Mutating a minibinder against an IPExxxVDY family protein

Our target is an IPExxxVDY family protein from Flavobacteriaceae, or possibly one domain of it.

The target sequence is: MAIHRLLDDFEETEFTLIALHSHLEDYRLAYWLNKALNIRLSKAETIEIAAQKVFENFEWLNEQEDVMWNLVANTTYIQKKRRKAVFSLFEAEEQPVKGYLIPEMKKVDYFLKIDTEEMYLNISDITSKIQQIPNIITTYKVAANQLKSKTNLIF

The starting minibinder is: MNLERIAELVKERVKGAEDLKIILGEDNRYISFTYKGYKLRIYDLGDEFEMIVRNEKGNELLEFFFKDEKQLLKALERAVDMIESLVKSKQ

Structure prediction before any mutation:
């Protein structure tokens, strides 16, 4: 197998990334997104990255338009195991530890990833429709290529 | 809502905003300011506004669309929070 070097291709495949701030549970958010955007997200295999971080994922491949849609949770909870010194004078309260898909954007609840090579995306139209969903706090586009953790979004 | 009102809100809500300017060209109407090295522009598109946040190198990071003052204030809060987080992660 030959290794090929493409000197002119610094940018990986571009996709559109939209941040969503909402207290909605993932299945409810997916339902409302499907209605608002006329898409067909359904629960799919979770996204796993290092350190046992597993993030909920909803997915739809629109084969006609060759567009892949993903709704991915930005947070997950990892239960810490009890410390060896449980008899100590302090009993640390067990707190779930948050893991993040994109740690540099910790306050984002979900990302909507739209991967297409040919389709024009009207970001104003998409975000306007999302903002009409009950319990959406804020939504906006993020330049994924500027994220330190961008490789976590290649799935 | 207009750019003068938006400029007032930026001055009021974004402490540390620098170089606030209002540009009223025929085809290009926007507010420009800097926050902790990040450049923000809010364009008047007629039926809505677009805010773009760029890093020090001029690369776009965030793009918001809004139509009213409530949405503007939320967008400003998110942009400031994100810039603060990015500044801390560099240090």
């Amino acid at each position: 197998m030959a290794i090929h070097r493409l000197l002119d291709d610094f940018e990986e495949t571009e996709f559109t990334l939209i941040a969503l701030h909402s207290h909605l549970e993932d299945y409810r958010l997916a339902y409302w997104l499907n209605k608002a955007l006329n898409i067909r997200l359904s629960k799919a295999e979770t996204i796993e990255i290092a350190a046992q971080k597993v993030f909920e994922n909803f997915e739809w491949l629109n084969e006609q338009e060759d567009v892949m849609w993903n709704l991915v949770a930005n947070t997950t909870y990892i239960q810490k195991k009890r410390r060896k010194a449980v008899f100590s004078l302090f009993e640390a309260e067990e707190q779930p530890v948050k893991g993040y898909l994109i740690p540099e954007m910790k306050k984002v609840d979900y990302f909507l990833k739209i991967d297409t090579e040919e389709m024009y995306l009207n970001i104003s139209d998409i975000t306007s429709k999302i903002q009409q969903i009950p319990n959406i706090i804020t939504t906006y586009k993020v330049a994924a290529n500027q994220l330190k953790s961008k490789t976590n979004l290649i799935f | 809502m207009n750019l003068e009102r938006i400029a007032e809100l930026v001055k009021e809500r974004v402490k540390g905003a620098e170089d606030l300017k209002i540009i009223l060209g025929e085809d290009n109407r926007y507010i420009s300011f800097t926050y902790k090295g990040y450049k923000l522009r809010i364009y008047d598109l007629g039926d809505e506004f677009e805010m773009i946040v760029r890093n020090e190198k001029g690369n776009e990071l965030l793009e918001f669309f809004f139509k009213d003052e409530k949405q503007l204030l939320k967008a400003l809060e998110r942009a400031v929070d994100m810039i603060e987080s990015l500044v801390k992660s560099k240090q």

Every structure and every effect on binding that we discuss is inferred by computation, and none has been observed in an experiment.

We begin with L to F at position 61 of the binder. L61 sits in the fifth strand, where its backbone hydrogen bonds to the backbone of target A143. This mutant is predicted to bind more weakly than its parent, the starting design, so we keep leucine. The phenylalanine preserves the backbone bond and adds packing against target Q146 and L147, but elsewhere the backbone of binder F65 loses its hydrogen bond to target Q131. Perhaps accommodating the ring costs more than the added packing returns.

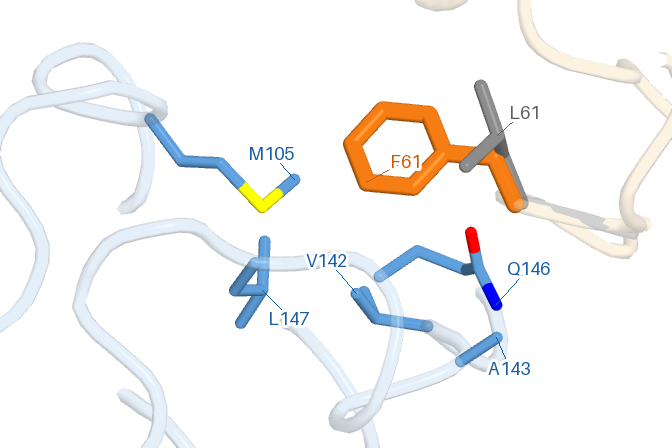
L to F at position 61, with the old side chain in gray, the new one in orange, and target M105, V142, A143, Q146 and L147 in blue. Throughout, dashed lines are the polar contacts of just the one model drawn; the text follows the consensus of the predictions, so the two can differ.

Two residues along the same strand, we try E to A at position 63. E63 pairs backbone to backbone with target K141. The calculation strongly disfavors this mutant and cannot place it on the target with confidence. Alanine has the same backbone groups, so that pairing does not explain the result. One possibility is that the long, acidic side chain complements the nearby lysine. Another is that glutamate suits the strand better than alanine does.

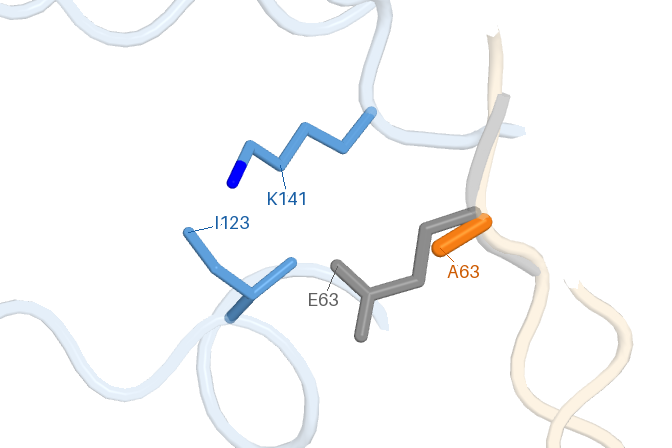
E to A at position 63, laid onto the parent's pose, with target I123 and K141.

Now consider M to R at position 82, in the binder's second helix. The methionine packs against M105 in a target loop. Predicted binding is much weaker, and no reliable model of the complex emerges. We can only infer a reason: arginine brings a bulky positive group up against a nonpolar side chain, in a loop that also carries the positive target K107.

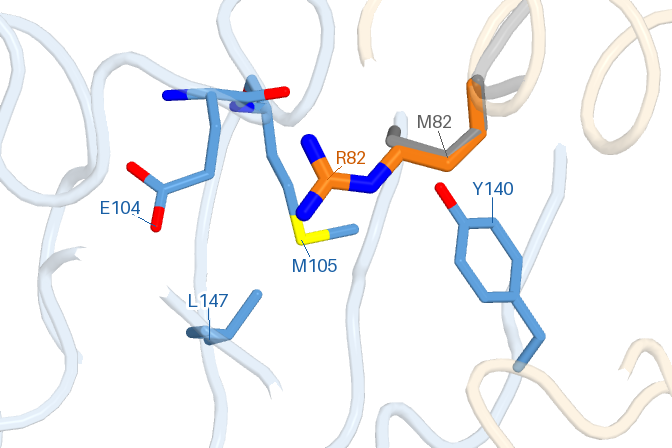
M to R at position 82, laid onto the parent's pose, with target E104, M105, Y140 and L147.

The next mutation is N to G at position 59. This loop asparagine both hydrogen bonds to target Q146 and packs against it. The mutant is heavily disfavored by the calculation, which leaves its placement uncertain. Glycine removes the side chain and gives the backbone more freedom, so it may both give up the contact and loosen the loop leading into the fifth strand.

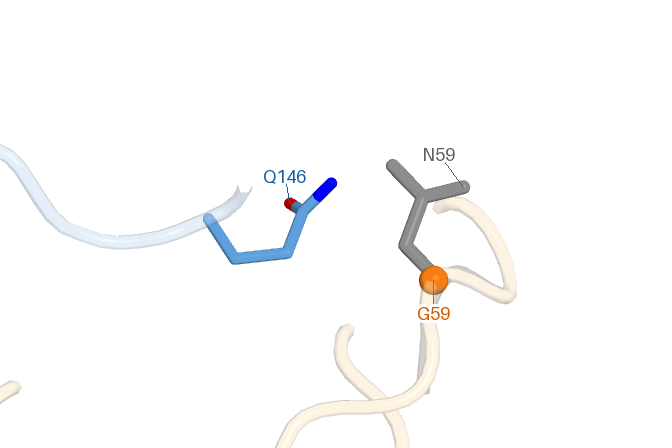
N to G at position 59, laid onto the parent's pose, with target Q146.

Next door, we change E to V at position 60, a loop residue that only grazes target A143 and Q146. This mutant is predicted to bind far more weakly, and it has no dependable pose. Such faint contacts do not account for so large an effect. A branched, nonpolar side chain may simply sit poorly in this loop.

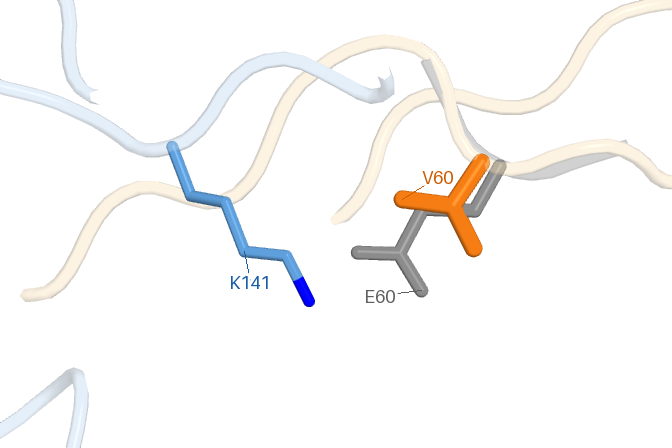
E to V at position 60, laid onto the parent's pose, with target K141.

We return to the residue paired with target K141, this time with E to D at position 63. The calculation comes down hard against the mutant, and again the docking is uncertain. Aspartate keeps the negative charge, so charge alone is apparently insufficient. What alanine and aspartate share is a shorter reach and a lower tendency to form strands than glutamate, and either could matter.

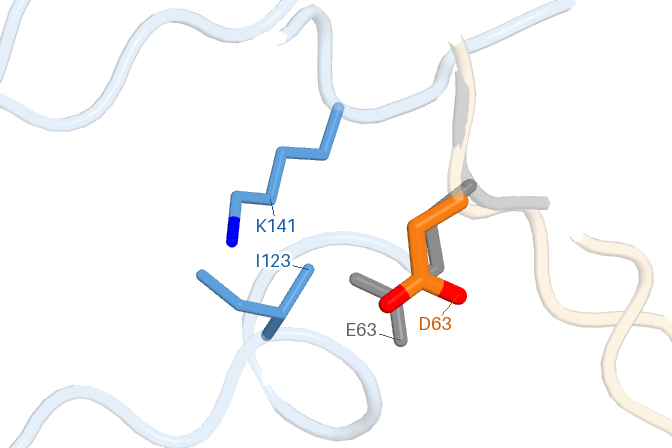
E to D at position 63, laid onto the parent's pose, with target I123 and K141.

Back on the second helix, we make K to F at position 74. The lysine lies near target I137 and T138 but makes little contact with either. The mutant is predicted to bind much more tightly, and it becomes the parent. F74 packs against I137, which plausibly suits an uncharged ring better than a lysine. The gain comes even though binder N59 loses its hydrogen bond to target Q146, binder F65 loses its bond to target Q131, and binder R78 moves close to the like charge of target K107. Neither of those hydrogen bonds seems indispensable.

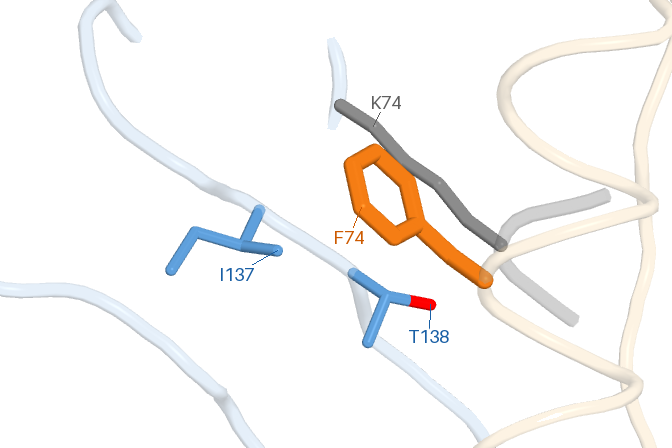
K to F at position 74, with target I137 and T138.

At the same site we now try F to N at position 74, replacing the ring that rests on target I137 with a small amide. The calculation favors this mutant over its parent, so we carry the asparagine forward. N74 hydrogen bonds to the backbone of I137, and the bond from binder F65 to target Q131 returns. So the site does not require an aromatic ring. Both replacements remove the lysine's charge and engage I137, and asparagine may do better by satisfying a backbone group on the target strand.

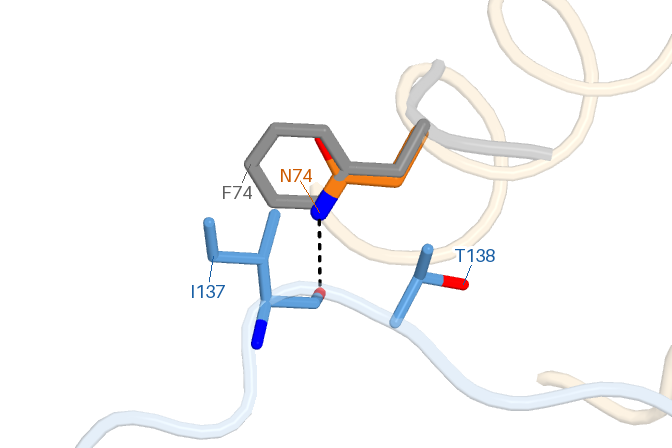
F to N at position 74, with target I137 and T138.

The following mutant carries two mutations in that helix, Q to F at position 71 and M to Q at position 82. In the parent, Q71 hydrogen bonds to target Q131, and M82 packs against target M105. Together they are predicted to bind far more tightly, and this double mutant is our new parent. F71 packs against Q131. Q82 still rests on M105 and adds a hydrogen bond to the backbone of target E104, while binder S85 loses its own bond to that backbone. Binder R78 gains a hydrogen bond to target Y140 and no longer crowds target K107. Unlike the arginine tried earlier, glutamine is neutral and close to methionine in size, which may be why it fits. We cannot divide the credit, though, because neither mutation is tested alone.

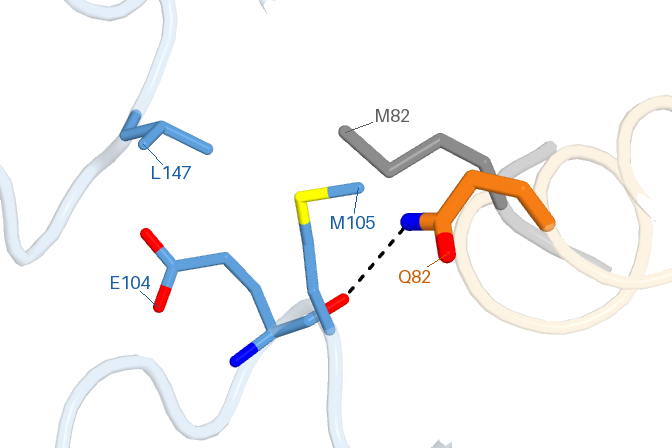
M to Q at position 82, with target E104, M105 and L147.

Turning to the fifth strand, we take F to Y at position 65. The ring packs against I123 and S124 on a target helix, and the backbone hydrogen bonds to target Q131. Predicted binding is essentially unchanged, and the parent stays. Tyrosine keeps those contacts, and binder E63 now packs against target K141. The ring seems to do the work, with the hydroxyl tolerated but adding little.

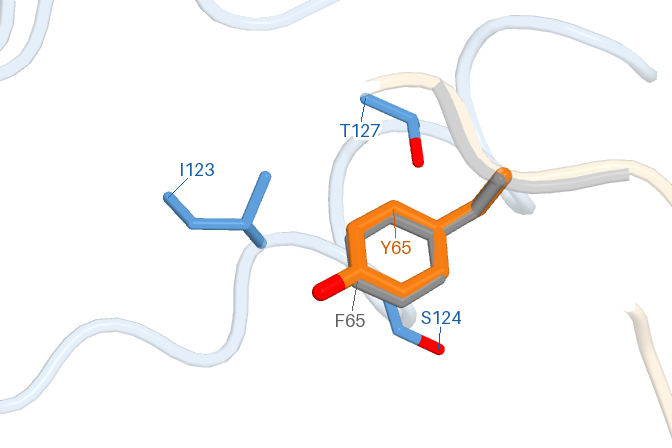
F to Y at position 65, with target I123, S124 and T127.

What about F to D at position 65, which swaps the same ring on target I123 and S124 for a short acid? This one is predicted to bind more weakly. Aspartate still touches S124 and keeps the backbone bond to Q131, but it loses I123. A new hydrogen bond from binder R78 to target H21 does not make up the difference. Taken with the tyrosine, this suggests that covering the nonpolar I123 is the useful job here.

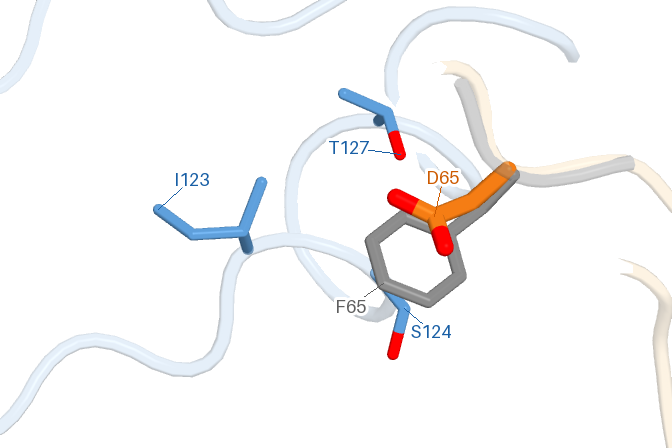
F to D at position 65, with target I123, S124 and T127.

Now we combine L to E at position 62 with K to Y at position 67. L62, in the strand, packs against target Y140 and V142, while K67, in a loop, just brushes target S128. The pair is strongly disfavored by the calculation, and no trustworthy complex is found. Putting a charge against a hydrophobic patch is the more obvious suspect, but the tyrosine could contribute too.

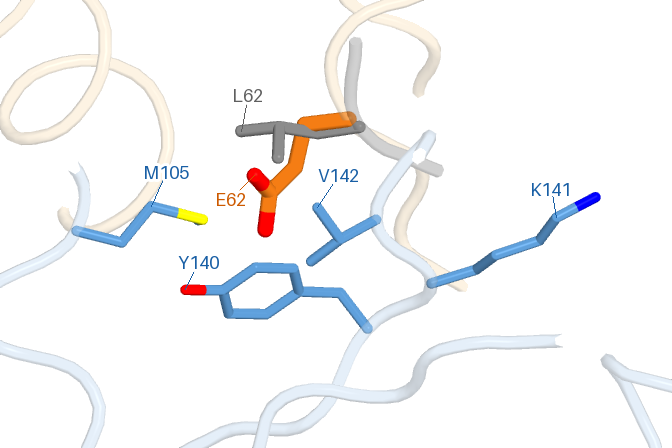
L to E at position 62, laid onto the parent's pose, with target M105, Y140, K141 and V142.

Next is N to Y at position 55. In the current parent, this loop residue has only a glancing contact with target Q146. The mutant is predicted to bind much more weakly. The tyrosine packs against Q146, while binder L61 loses its packing on that residue, and binder R78 gains a hydrogen bond to target H21. The large ring may be displacing a better contact, although that exchange hardly explains the size of the drop.

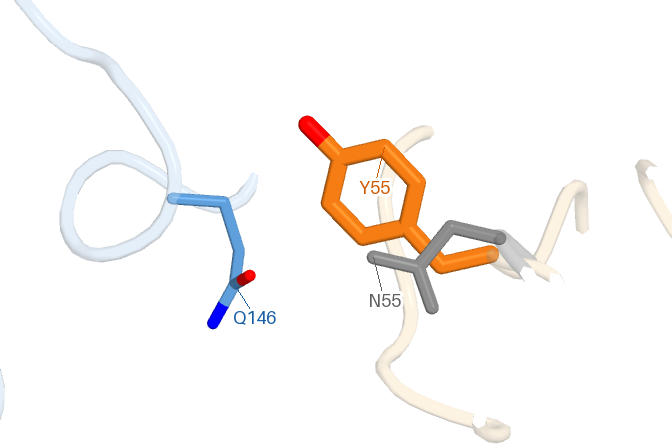
N to Y at position 55, with target Q146.

We revisit L to F at position 61, now in a parent whose leucine packs against target Q146 as well as pairing with target A143. The calculation rates mutant and parent about equally, so leucine stays. F61 keeps both contacts and reaches target L147. Binder N55 and N59 hydrogen bond to Q146, and binder R78 to target H21. Additional contacts, then, need not mean tighter predicted binding. The same mutation is disfavored in the starting design, so its cost appears to depend on the rest of the binder.

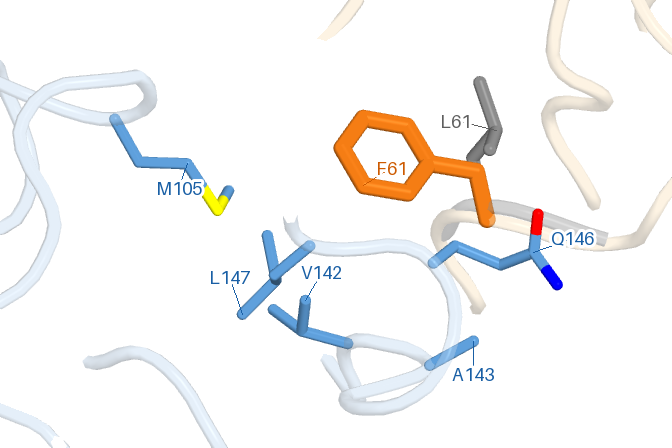
L to F at position 61, with target M105, V142, A143, Q146 and L147.

Then comes L to V at position 62, shortening the side chain that lies on target Y140 and V142. Weaker binding is predicted for this mutant. Valine still touches both residues, but binder R78 loses its hydrogen bond to Y140 and again approaches target K107. Valine probably fills the space less well than leucine, and the change seems to spread to the arginine that shares Y140.

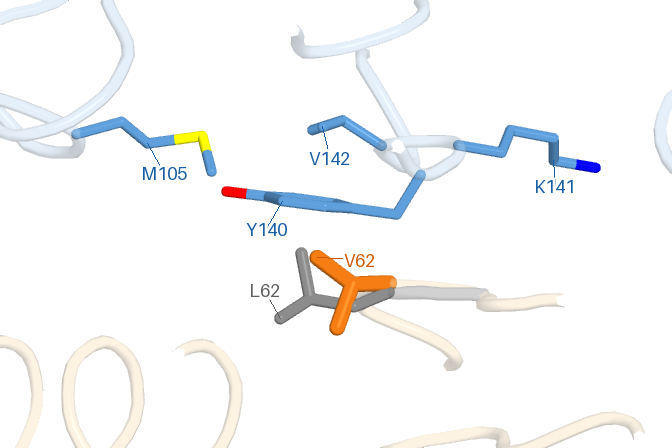
L to V at position 62, with target M105, Y140, K141 and V142.

We also pair L to I at position 62 with E to N at position 63. In the parent, the leucine packs on target Y140 and V142, and the glutamate's backbone pairs with target K141. This mutant is far less favored by the calculation. Its pose shifts, and I62 retains Y140 but loses V142, while N63 keeps the backbone pairing. Either mutation could be responsible, since isoleucine branches next to the backbone as valine does, and asparagine is short, like the other replacements for E63.

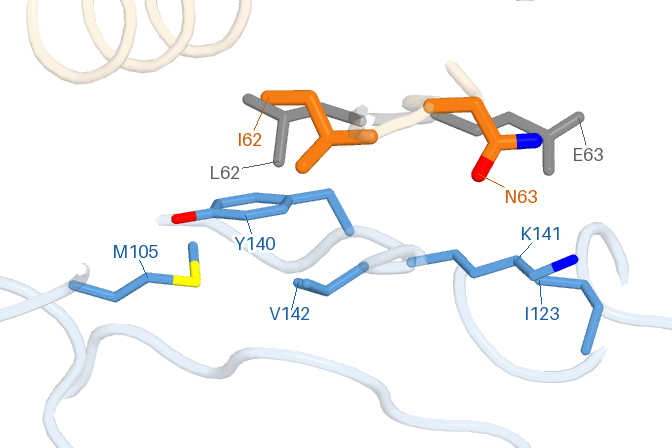
L to I at position 62 and E to N at position 63, with target M105, I123, Y140, K141 and V142.

The best design overall is therefore the one carrying Q to F at position 71, K to N at position 74 and M to Q at position 82, all in the second helix. It is predicted to bind far more tightly than the starting design, and its interface is modelled with confidence.

Its sequence is: MNLERIAELVKERVKGAEDLKIILGEDNRYISFTYKGYKLRIYDLGDEFEMIVRNEKGNELLEFFFKDEKFLLNALERAVDQIESLVKSKQ

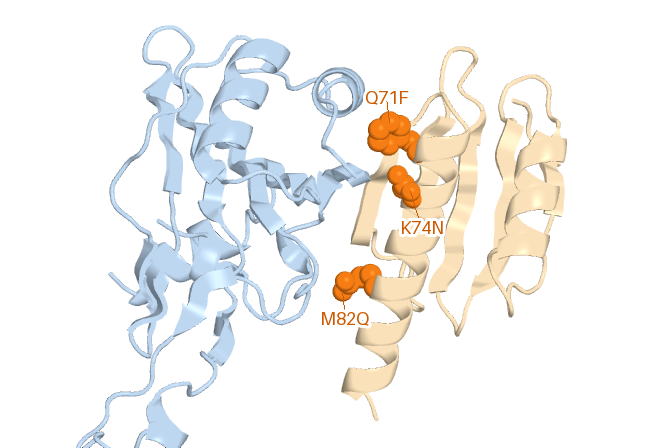
The whole final complex, with the target in pale blue, the binder in pale orange, and the side chains that differ from the start as orange spheres.

So what does this target want? The predictions favor a binder strand that pairs with the target backbone at K141 and A143, through binder positions 63 and 61. Along it, they favor leucine at 62 against target Y140 and V142, glutamate at 63, and an aromatic ring at 65 over target I123. Leucine is enough at 61. Binder F64 also rests on target Y140, and binder E48 hydrogen bonds to target S124, though neither is tested by mutation.

On the helix, the predictions favor a neutral residue at 74 that engages target I137, with asparagine the best of those tried. They favor phenylalanine at 71 against target Q131 together with glutamine at 82 against target E104 and M105. Untested but present throughout are binder R78, lying on target H21, T138 and Y140, and binder D81, in a salt bridge with target K107.

What the predictions disfavor is a shorter residue at 63, valine at 62, aspartate at 65 and arginine at 82. They also advise care in the loop before the strand, where tyrosine at 55, glycine at 59 and valine at 60 each bring a large predicted loss, even where the original residue makes little contact with the target.